# Reshaping a nanobody against a DZANK-type domain

The surface this nanobody covers is mostly loops, with a short stretch of strand, and it mixes aromatic and aliphatic side chains with cysteines and exposed backbone. It belongs to a bacterial DZANK-type domain-containing protein. Every structure and binding effect here is computed, not measured.

Target sequence: MNHMKRYALCPVCNFFVPAESEEQFCPICGAKLIRECLHCGKPITNPYDRFCPFCGEPYRKKHSRGKSKGKNL

Starting nanobody: QVQLQESGGGLVAAGGSLRLSCAASGNISSIDVMGWYRQAPGKERELVASILRDGETYYADSVKGRFTISRDNAKNTVYLAMASLKPEDTAVYYCAAVRLRPGPRGGYYEGYTIYWGQGTQVTVSS

Folding the sequences together gives this model.
């Protein structure tokens, strides 16, 4: 068991994989997966976080928040 | 396993339209996402459009407003309607079927399996 697991997550939708995976793009929406906070560079250790715990920047774009389809993030 | 058969590719003049079809068969009950990818010579394969089981759709920015993905669940077939085609759309188009692996929290996915079709050539002449 890894207590310090790292992840790659989709910045658009709710998809993620372990960081060591070779995937570069989300199979749902095609966005490039991120492995680090784009603002501060810290690795992603909890793919369920909405915000980077080190600097507070959101991991995901706001494009789907309040989307015309009415779905929640 | 999952079998995907594309059809509808071909040569078309710029400004024209095509509709691609992808029939899915085999063990398809667990497929969560159907989509179209494309690969032009010398470029990486890219997702063009996808449609989820619940009907939600995604599009690459380069095709938004011109391409429409849809599906017919009774026929297990997904379609890509391509309009206002440009020479830059020239590529081999691949159908893909994706089984997502649910994470421990609902609404999140932590992996996937992807199945590919053989590809169909779309060529847009200037």
């Amino acid at each position: 068991m890894n207590h310090m697991k790292r992840y790659a997550l989709c910045p658009v939708c709710n998809f993620f994989v372990p960081a060591e995976s070779e995937e570069q793009f989300c199979p749902i929406c095609g966005a490039k997966l991120i492995r680090e906070c784009l603002h501060c560079g810290k690795p992603i250790t909890n793919p369920y976080d909405r915000f980077c715990p080190f600097c507070g920047e959101p991991y995901r774009k706001k494009h789907s928040r309040g989307k015309s389809k009415g779905k929640n993030l | 396993q999952v079998q995907l058969q594309e059809s509808g590719g071909g040569l078309v003049a710029a400004g024209g339209s095509l509709r691609l079809s992808c029939a899915a068969s085999g063990n398809i009950s667990s497929i969560d996402v159907m989509g179209w990818y494309r690969q032009a010579p010398g470029k990486e394969r890219e997702l063009v459009a996808s449609i989820l089981r619940d009907g939600e759709t995604y599009y690459a920015d380069s095709v938004k407003g011109r391409f429409t993905i849809s599906r017919d669940n009774a026929k297990n077939t997904v379609y890509l309607a391509m309009a206002s085609l440009k020479p830059e759309d020239t590529a081999v188009y691949y159908c893909a079927a994706v089984r997502l692996r649910p994470g421990p929290r609902g609404g999140y996915y932590e992996g996937y399996t992807i199945y590919w079709g053989q590809g169909t050539q779309v060529t847009v002449s200037s």

Residues are numbered sequentially along each chain, not by an antibody scheme. Each step makes substitutions in the binder and compares the result with the parent, the best design up to that point.

## Step 1: Tyr109→Asp

Does Tyr109→Asp, in CDR3, send predicted binding up, down or nowhere? Far down. In the parent, Tyr109 lies against the target's Ile28 while its backbone hydrogen-bonds to the backbone of the target's Asn14 and Phe16. The variant has no reliable placement. A short, charged side chain probably cannot replace a ring beside isoleucine, so tyrosine stays.

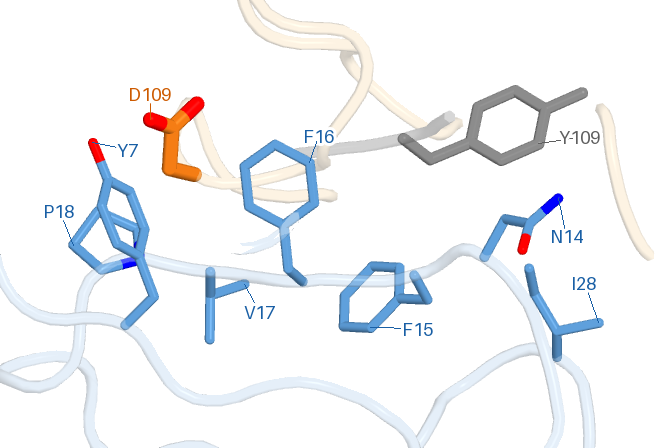
Tyr109→Asp laid onto the parent's pose near the target's Asn14, Phe16 and Ile28, with the old side chain gray, the new one orange and target residues blue. The close-ups each come from a single predicted structure, whose polar contacts are dashed; the text follows the consensus of the predictions, so the two can differ.

## Step 2: Tyr108→Phe and Glu110→Asp

Suppose you could order a variant with both Tyr108→Phe and Glu110→Asp in CDR3: should you expect better or worse binding? Better, and it becomes the parent. Phe108 drops a hydroxyl but still meets the target's Asn14, Phe16 and Tyr48, and the shorter Asp110 still rests on Phe16. Elsewhere, the binder's Leu100 leaves the target's Phe15, and its Gly111 loses a backbone hydrogen bond to Phe16. These contacts do not explain the gain, and neither substitution can take the credit alone.

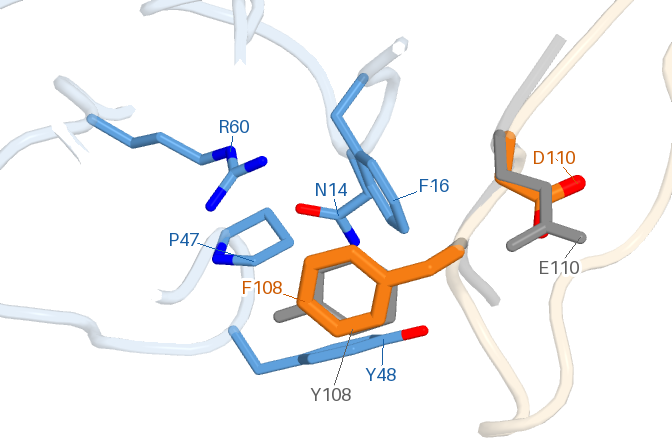
Tyr108→Phe and Glu110→Asp with the target's Asn14, Phe16 and Tyr48.

## Step 3: Ser50→Pro

Does Ser50→Pro, in CDR2, strengthen modelled binding? No, it becomes much weaker. Ser50 hydrogen-bonds to the backbone of the target's Ile28, whereas the proline variant finds no convincing pose. Proline has no hydroxyl and constrains the chain, either of which could spoil a close polar fit. Serine is kept.

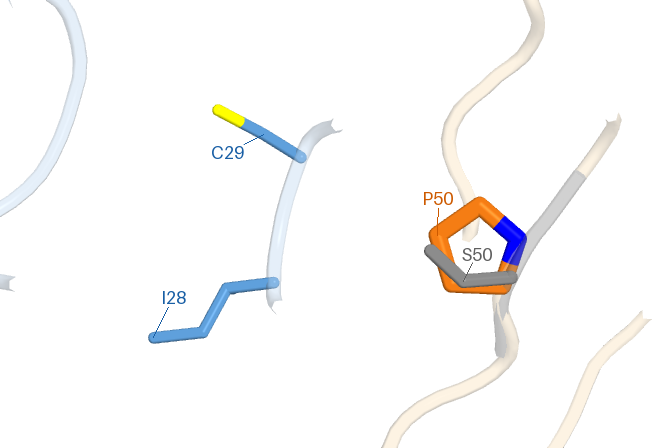
Ser50→Pro with the target's Ile28 and Cys29.

## Step 4: Thr57→Ile

Were the binder to carry Thr57→Ile in CDR2, how would it fare? Likely on par with the parent, by prediction. Neither side chain touches the target consistently, so the added hydrophobic surface seems to have no partner. The parent stands.

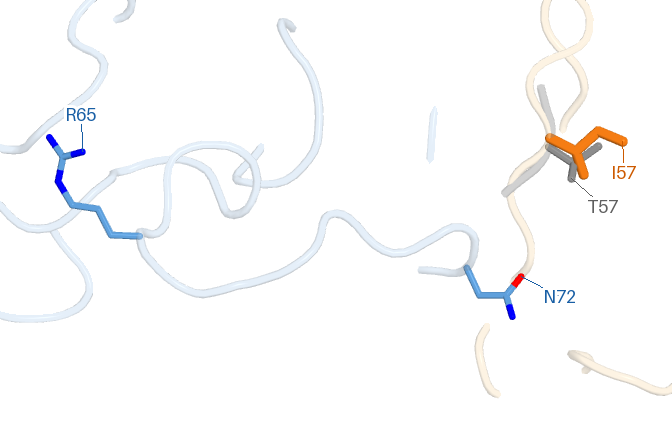
Thr57→Ile with the target's Arg65 and Asn72.

## Step 5: Leu100→Lys

Is the CDR3 variant Leu100→Lys predicted to bind more strongly? No, far more weakly. Leu100 sits against the target's Ile28, a pairing of two nonpolar side chains. With lysine, the complex cannot be modelled with confidence. Its different shape and its charge may both suit this spot poorly, and leucine remains.

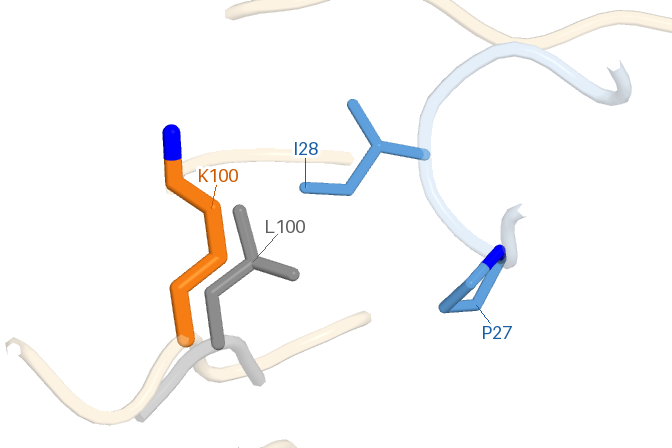
Leu100→Lys with the target's Pro27 and Ile28.

## Step 6: Tyr58→Ile and Asp110→Gly

Up, down or flat: what do Tyr58→Ile in CDR2 and Asp110→Gly in CDR3 together do to computed binding? Down, steeply. In the parent, Tyr58 covers the target's Ile28 and Cys29, and Asp110 touches its Phe16. The variant, with one ring gone and one side chain removed, has no dependable pose. Either substitution or both could be responsible, and neither is kept.

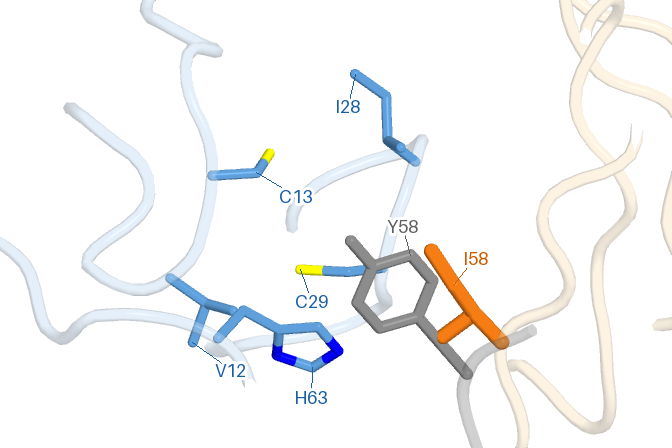
Tyr58→Ile with the target's Cys13, Ile28 and Cys29.

## Step 7: Tyr58→Trp

If you were weighing an order for Tyr58→Trp, would the prediction be better or worse than the parent's? Far worse. Tryptophan is aromatic too, yet tyrosine's fit against the target's Ile28 and Cys29 gives way to an uncertain placement. The larger double ring may not fit the space, so tyrosine stays.

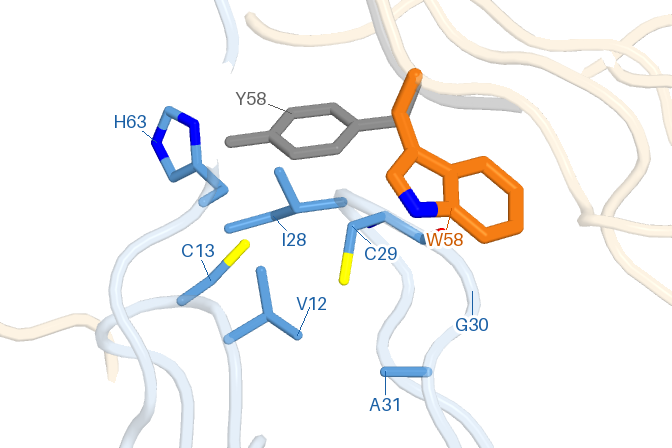
Tyr58→Trp laid onto the parent's pose near the target's Cys13, Ile28 and Cys29.

## Step 8: Gly55→Asp

Does Gly55→Asp, in CDR2, tighten predicted binding? No, it stays about the same. Position 55 has no lasting contact with the target before or after, which may be why a new charge matters so little. The parent is unchanged.

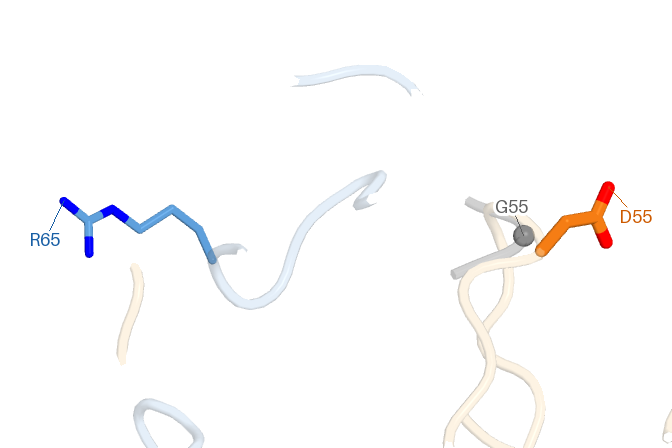
Gly55→Asp with the target's Arg65.

## Step 9: Tyr58→His

How would the binder fare with Tyr58→His? It is expected to bind less well than the parent. Histidine keeps the contact with the target's Cys29 but loses the one with Ile28. A smaller, more polar ring apparently covers too little of this patch. Taken with tryptophan, this suggests the site is particular about ring size, and tyrosine is retained.

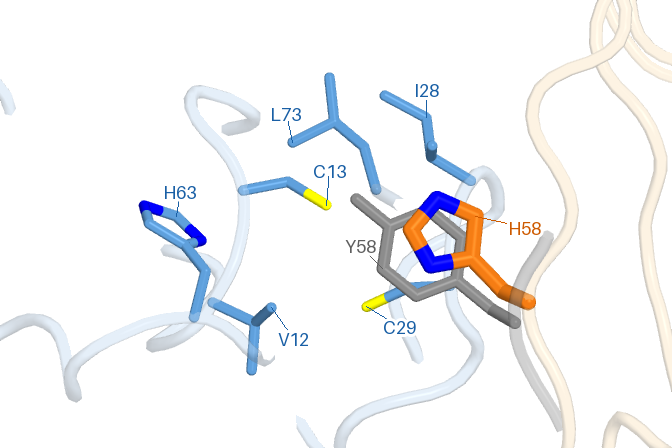
Tyr58→His with the target's Cys13, Ile28 and Cys29.

## Step 10: Asp110→Pro

Is Asp110→Pro predicted to grip the target more strongly? No, it appears much weaker and is dropped. Asp110 leans on the target's Phe16, right after the binder's Tyr109, whose backbone pairs with the target's. The proline variant yields no trustworthy pose. Proline lacks an amide hydrogen and restricts backbone angles, so it may distort this stretch.

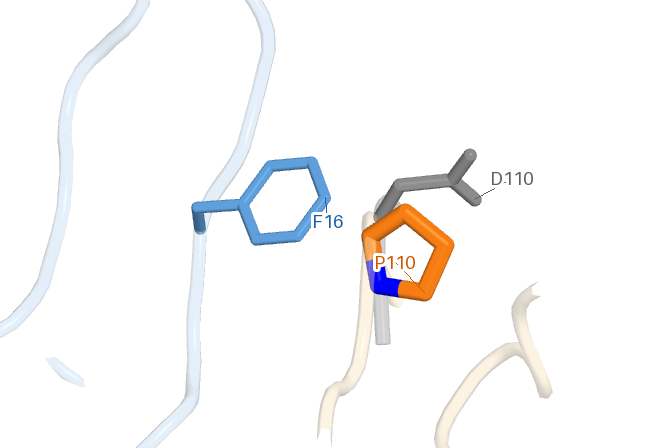
Asp110→Pro with the target's Phe16.

## Step 11: Leu100→Ile

Does Leu100→Ile move computed binding up or down, or leave it flat? Sharply down. Leucine's contact with the target's Ile28 is replaced by a complex too uncertain to read. Isoleucine is similarly hydrophobic but branches nearer the backbone. Since lysine also fares badly, the position seems to need leucine's shape, and leucine stays.

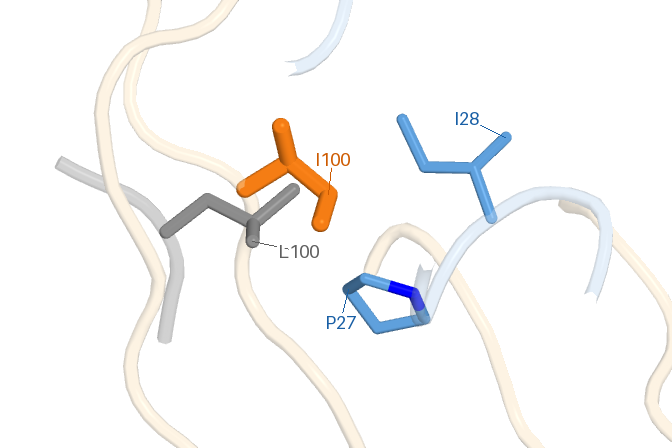
Leu100→Ile with the target's Pro27 and Ile28.

## Step 12: Val33→Leu

Before ordering Val33→Leu, a CDR1 variant, should you expect better or worse binding? Neither, as it is predicted to be about the same. Val33 only grazes the target's Pro27 and Ile28, while the longer leucine settles against Ile28. The firmer contact brings no clear gain, so valine remains.

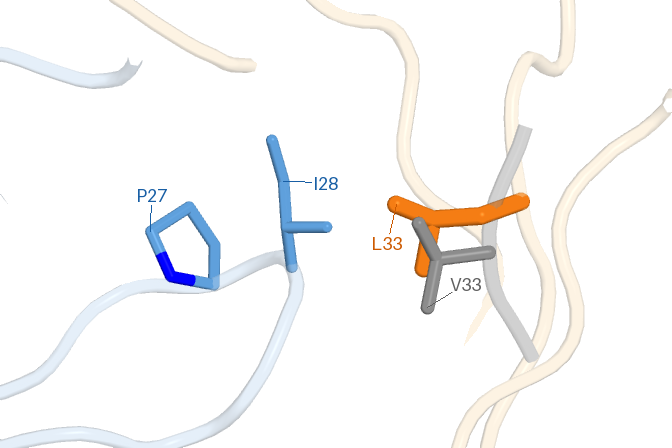
Val33→Leu with the target's Pro27 and Ile28.

## Step 13: Gly106→Pro

Does Gly106→Pro, in CDR3, strengthen binding? Yes, the prediction improves, and this variant becomes the parent. Neither residue keeps in touch with the target, so contacts do not explain the result. One possibility is that proline stiffens the loop in a shape that suits the complex.

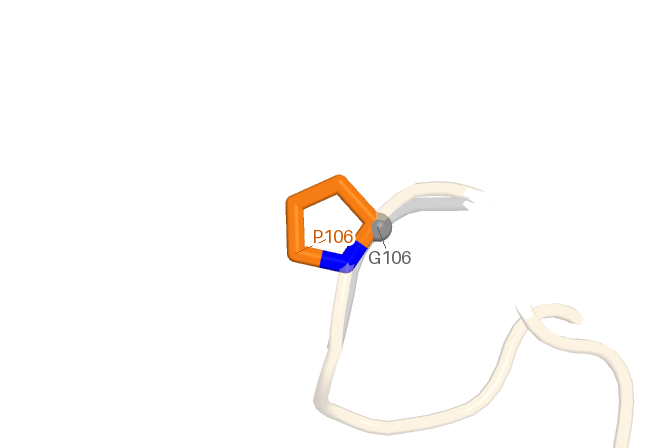
Gly106→Pro, with no target residue close enough to be drawn.

## Step 14: Asp110→Asn

Were the binder to carry Asp110→Asn, how would it compare? It is predicted to be level with the parent. Asparagine rests against the target's Phe16 just as aspartate does. The negative charge therefore seems dispensable, and the proline result more likely reflects backbone geometry. Asp110 is carried on.

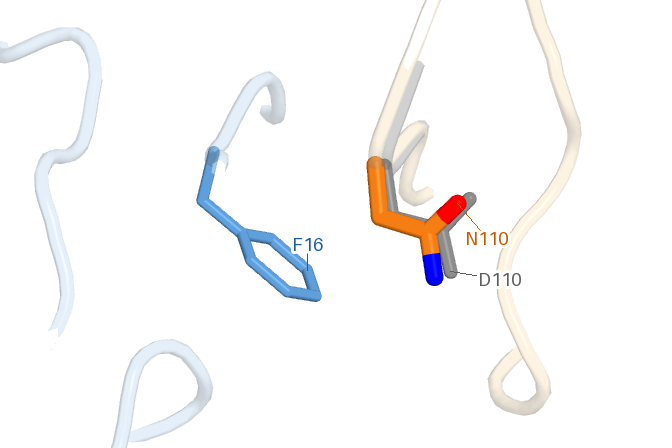
Asp110→Asn with the target's Phe16.

## Step 15: Ser50→Asp

Is Ser50→Asp predicted to bind more strongly? No, far more weakly. The pose shifts, and serine's hydrogen bond to the target's Ile28 backbone is replaced by contact with Asn14, including hydrogen bonds to its side chain and backbone. Meanwhile the binder's Leu52 leaves Ile28, and Tyr109 loses its backbone bond to Asn14. Like proline, aspartate cannot ordinarily donate a hydrogen bond as serine does, and its new bonds apparently fail to repay the disruption. Serine stays.

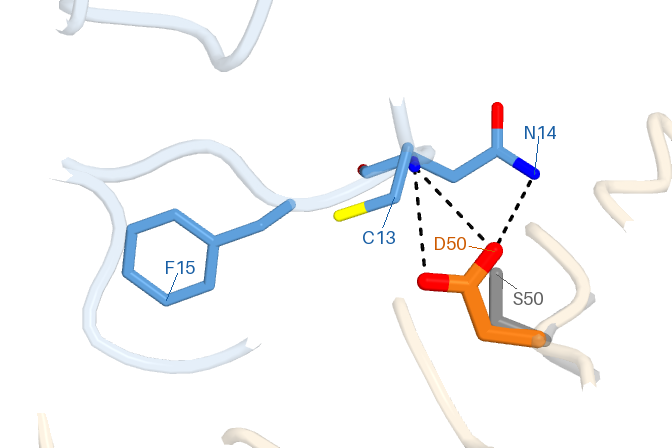
Ser50→Asp with the target's Cys13, Asn14 and Phe15, the parent laid onto the variant's pose.

## Step 16: Thr57→Ile and Tyr58→His

Up, down or flat: where does predicted binding go with Thr57→Ile and Tyr58→His together? Down, so neither is adopted. Position 57 merely trades a brush with the target's Arg65 for one with Gly66 and Lys67. Tyr58 in this parent touches the target's Cys13, Ile28 and Cys29, while histidine holds only Cys29. Steps 4 and 9, which test each substitution alone on an earlier parent, point to histidine as the likely cause.

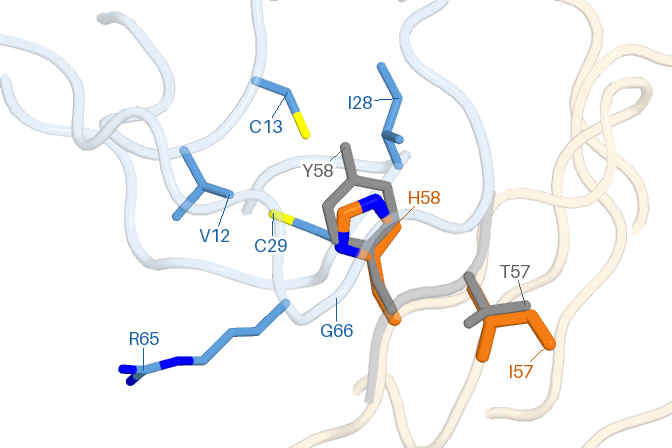
Thr57→Ile and Tyr58→His with the target's Cys13, Ile28, Cys29 and Arg65.

## Step 17: Gly103→Thr

If the CDR3 variant Gly103→Thr were on your order form, would you expect better or worse binding? Far better, by prediction, and it becomes the parent. Glycine makes no stable contact here, but threonine lies against the target's Phe16 and hydrogen-bonds to its Tyr48. With both a methyl group and a hydroxyl, threonine plausibly suits a site offering an aromatic ring beside a polar partner.

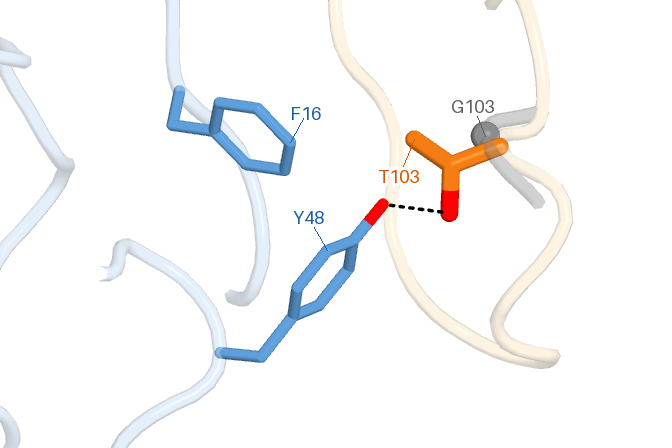
Gly103→Thr with the target's Phe16 and Tyr48.

## Step 18: Gly107→Asp

Does Gly107→Asp, in CDR3, strengthen modelled binding? No, it weakens, and glycine is kept. Both residues make a backbone hydrogen bond to the target's Asn14, so the contacts leave the loss unexplained. The loop may need backbone angles that come easily to glycine, or the added charge may be unwelcome.

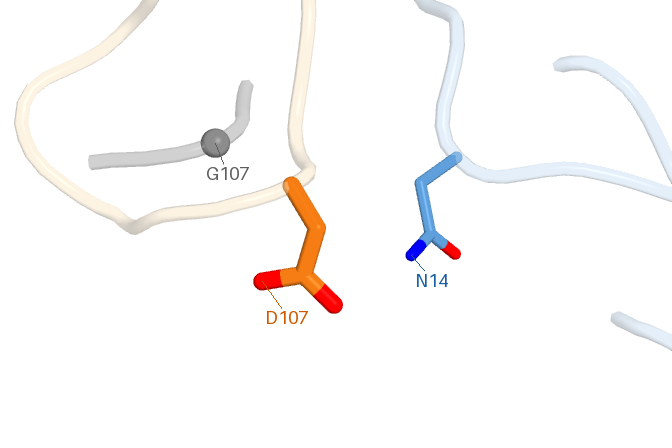
Gly107→Asp with the target's Asn14.

## What this target wants from a binder

The best design is the one from step 17, carrying Gly103→Thr, Gly106→Pro, Tyr108→Phe and Glu110→Asp. It is predicted to bind far better than the starting nanobody, with a confidently modelled interface.

Final nanobody: QVQLQESGGGLVAAGGSLRLSCAASGNISSIDVMGWYRQAPGKERELVASILRDGETYYADSVKGRFTISRDNAKNTVYLAMASLKPEDTAVYYCAAVRLRPTPRPGFYDGYTIYWGQGTQVTVSS

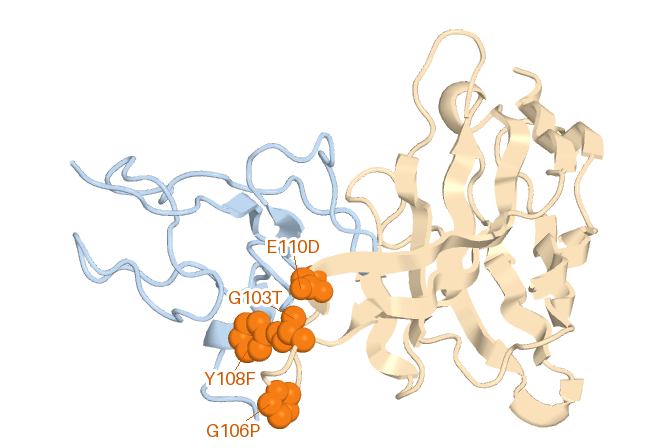
The whole final complex, with the target pale blue, the binder pale orange and side chains that differ from the start as orange spheres.

Around the target's Ile28 and Cys29, the predictions favor an exact fit: leucine at binder position 100, tyrosine at 58 and a small hydrogen-bond donor, serine, at 50. The binder's Leu47 and Leu52 also line this patch, and Tyr112 meets the target's Phe15, Glu23 and Pro27, though none of these binder positions is varied here.

Along the target's Asn14, Phe16 and Tyr48, the predictions favor a CDR3 with threonine at 103, proline at 106, and glycine at 107 and tyrosine at 109 making backbone hydrogen bonds. An aromatic ring at 108 spans all these target residues, and either aspartate or asparagine serves at 110.

The predictions argue against aspartate at 50, 107 or 109, proline at 50 or 110, lysine or isoleucine at 100, and a larger or smaller ring at 58. The substitutions tried at 33, 55 and 57 change little. Around the target's Ile28, even a similar side chain can be costly, so the predictions favor preserving that fit and seeking gains in the CDR3 loop beside the target's Phe16 and Tyr48.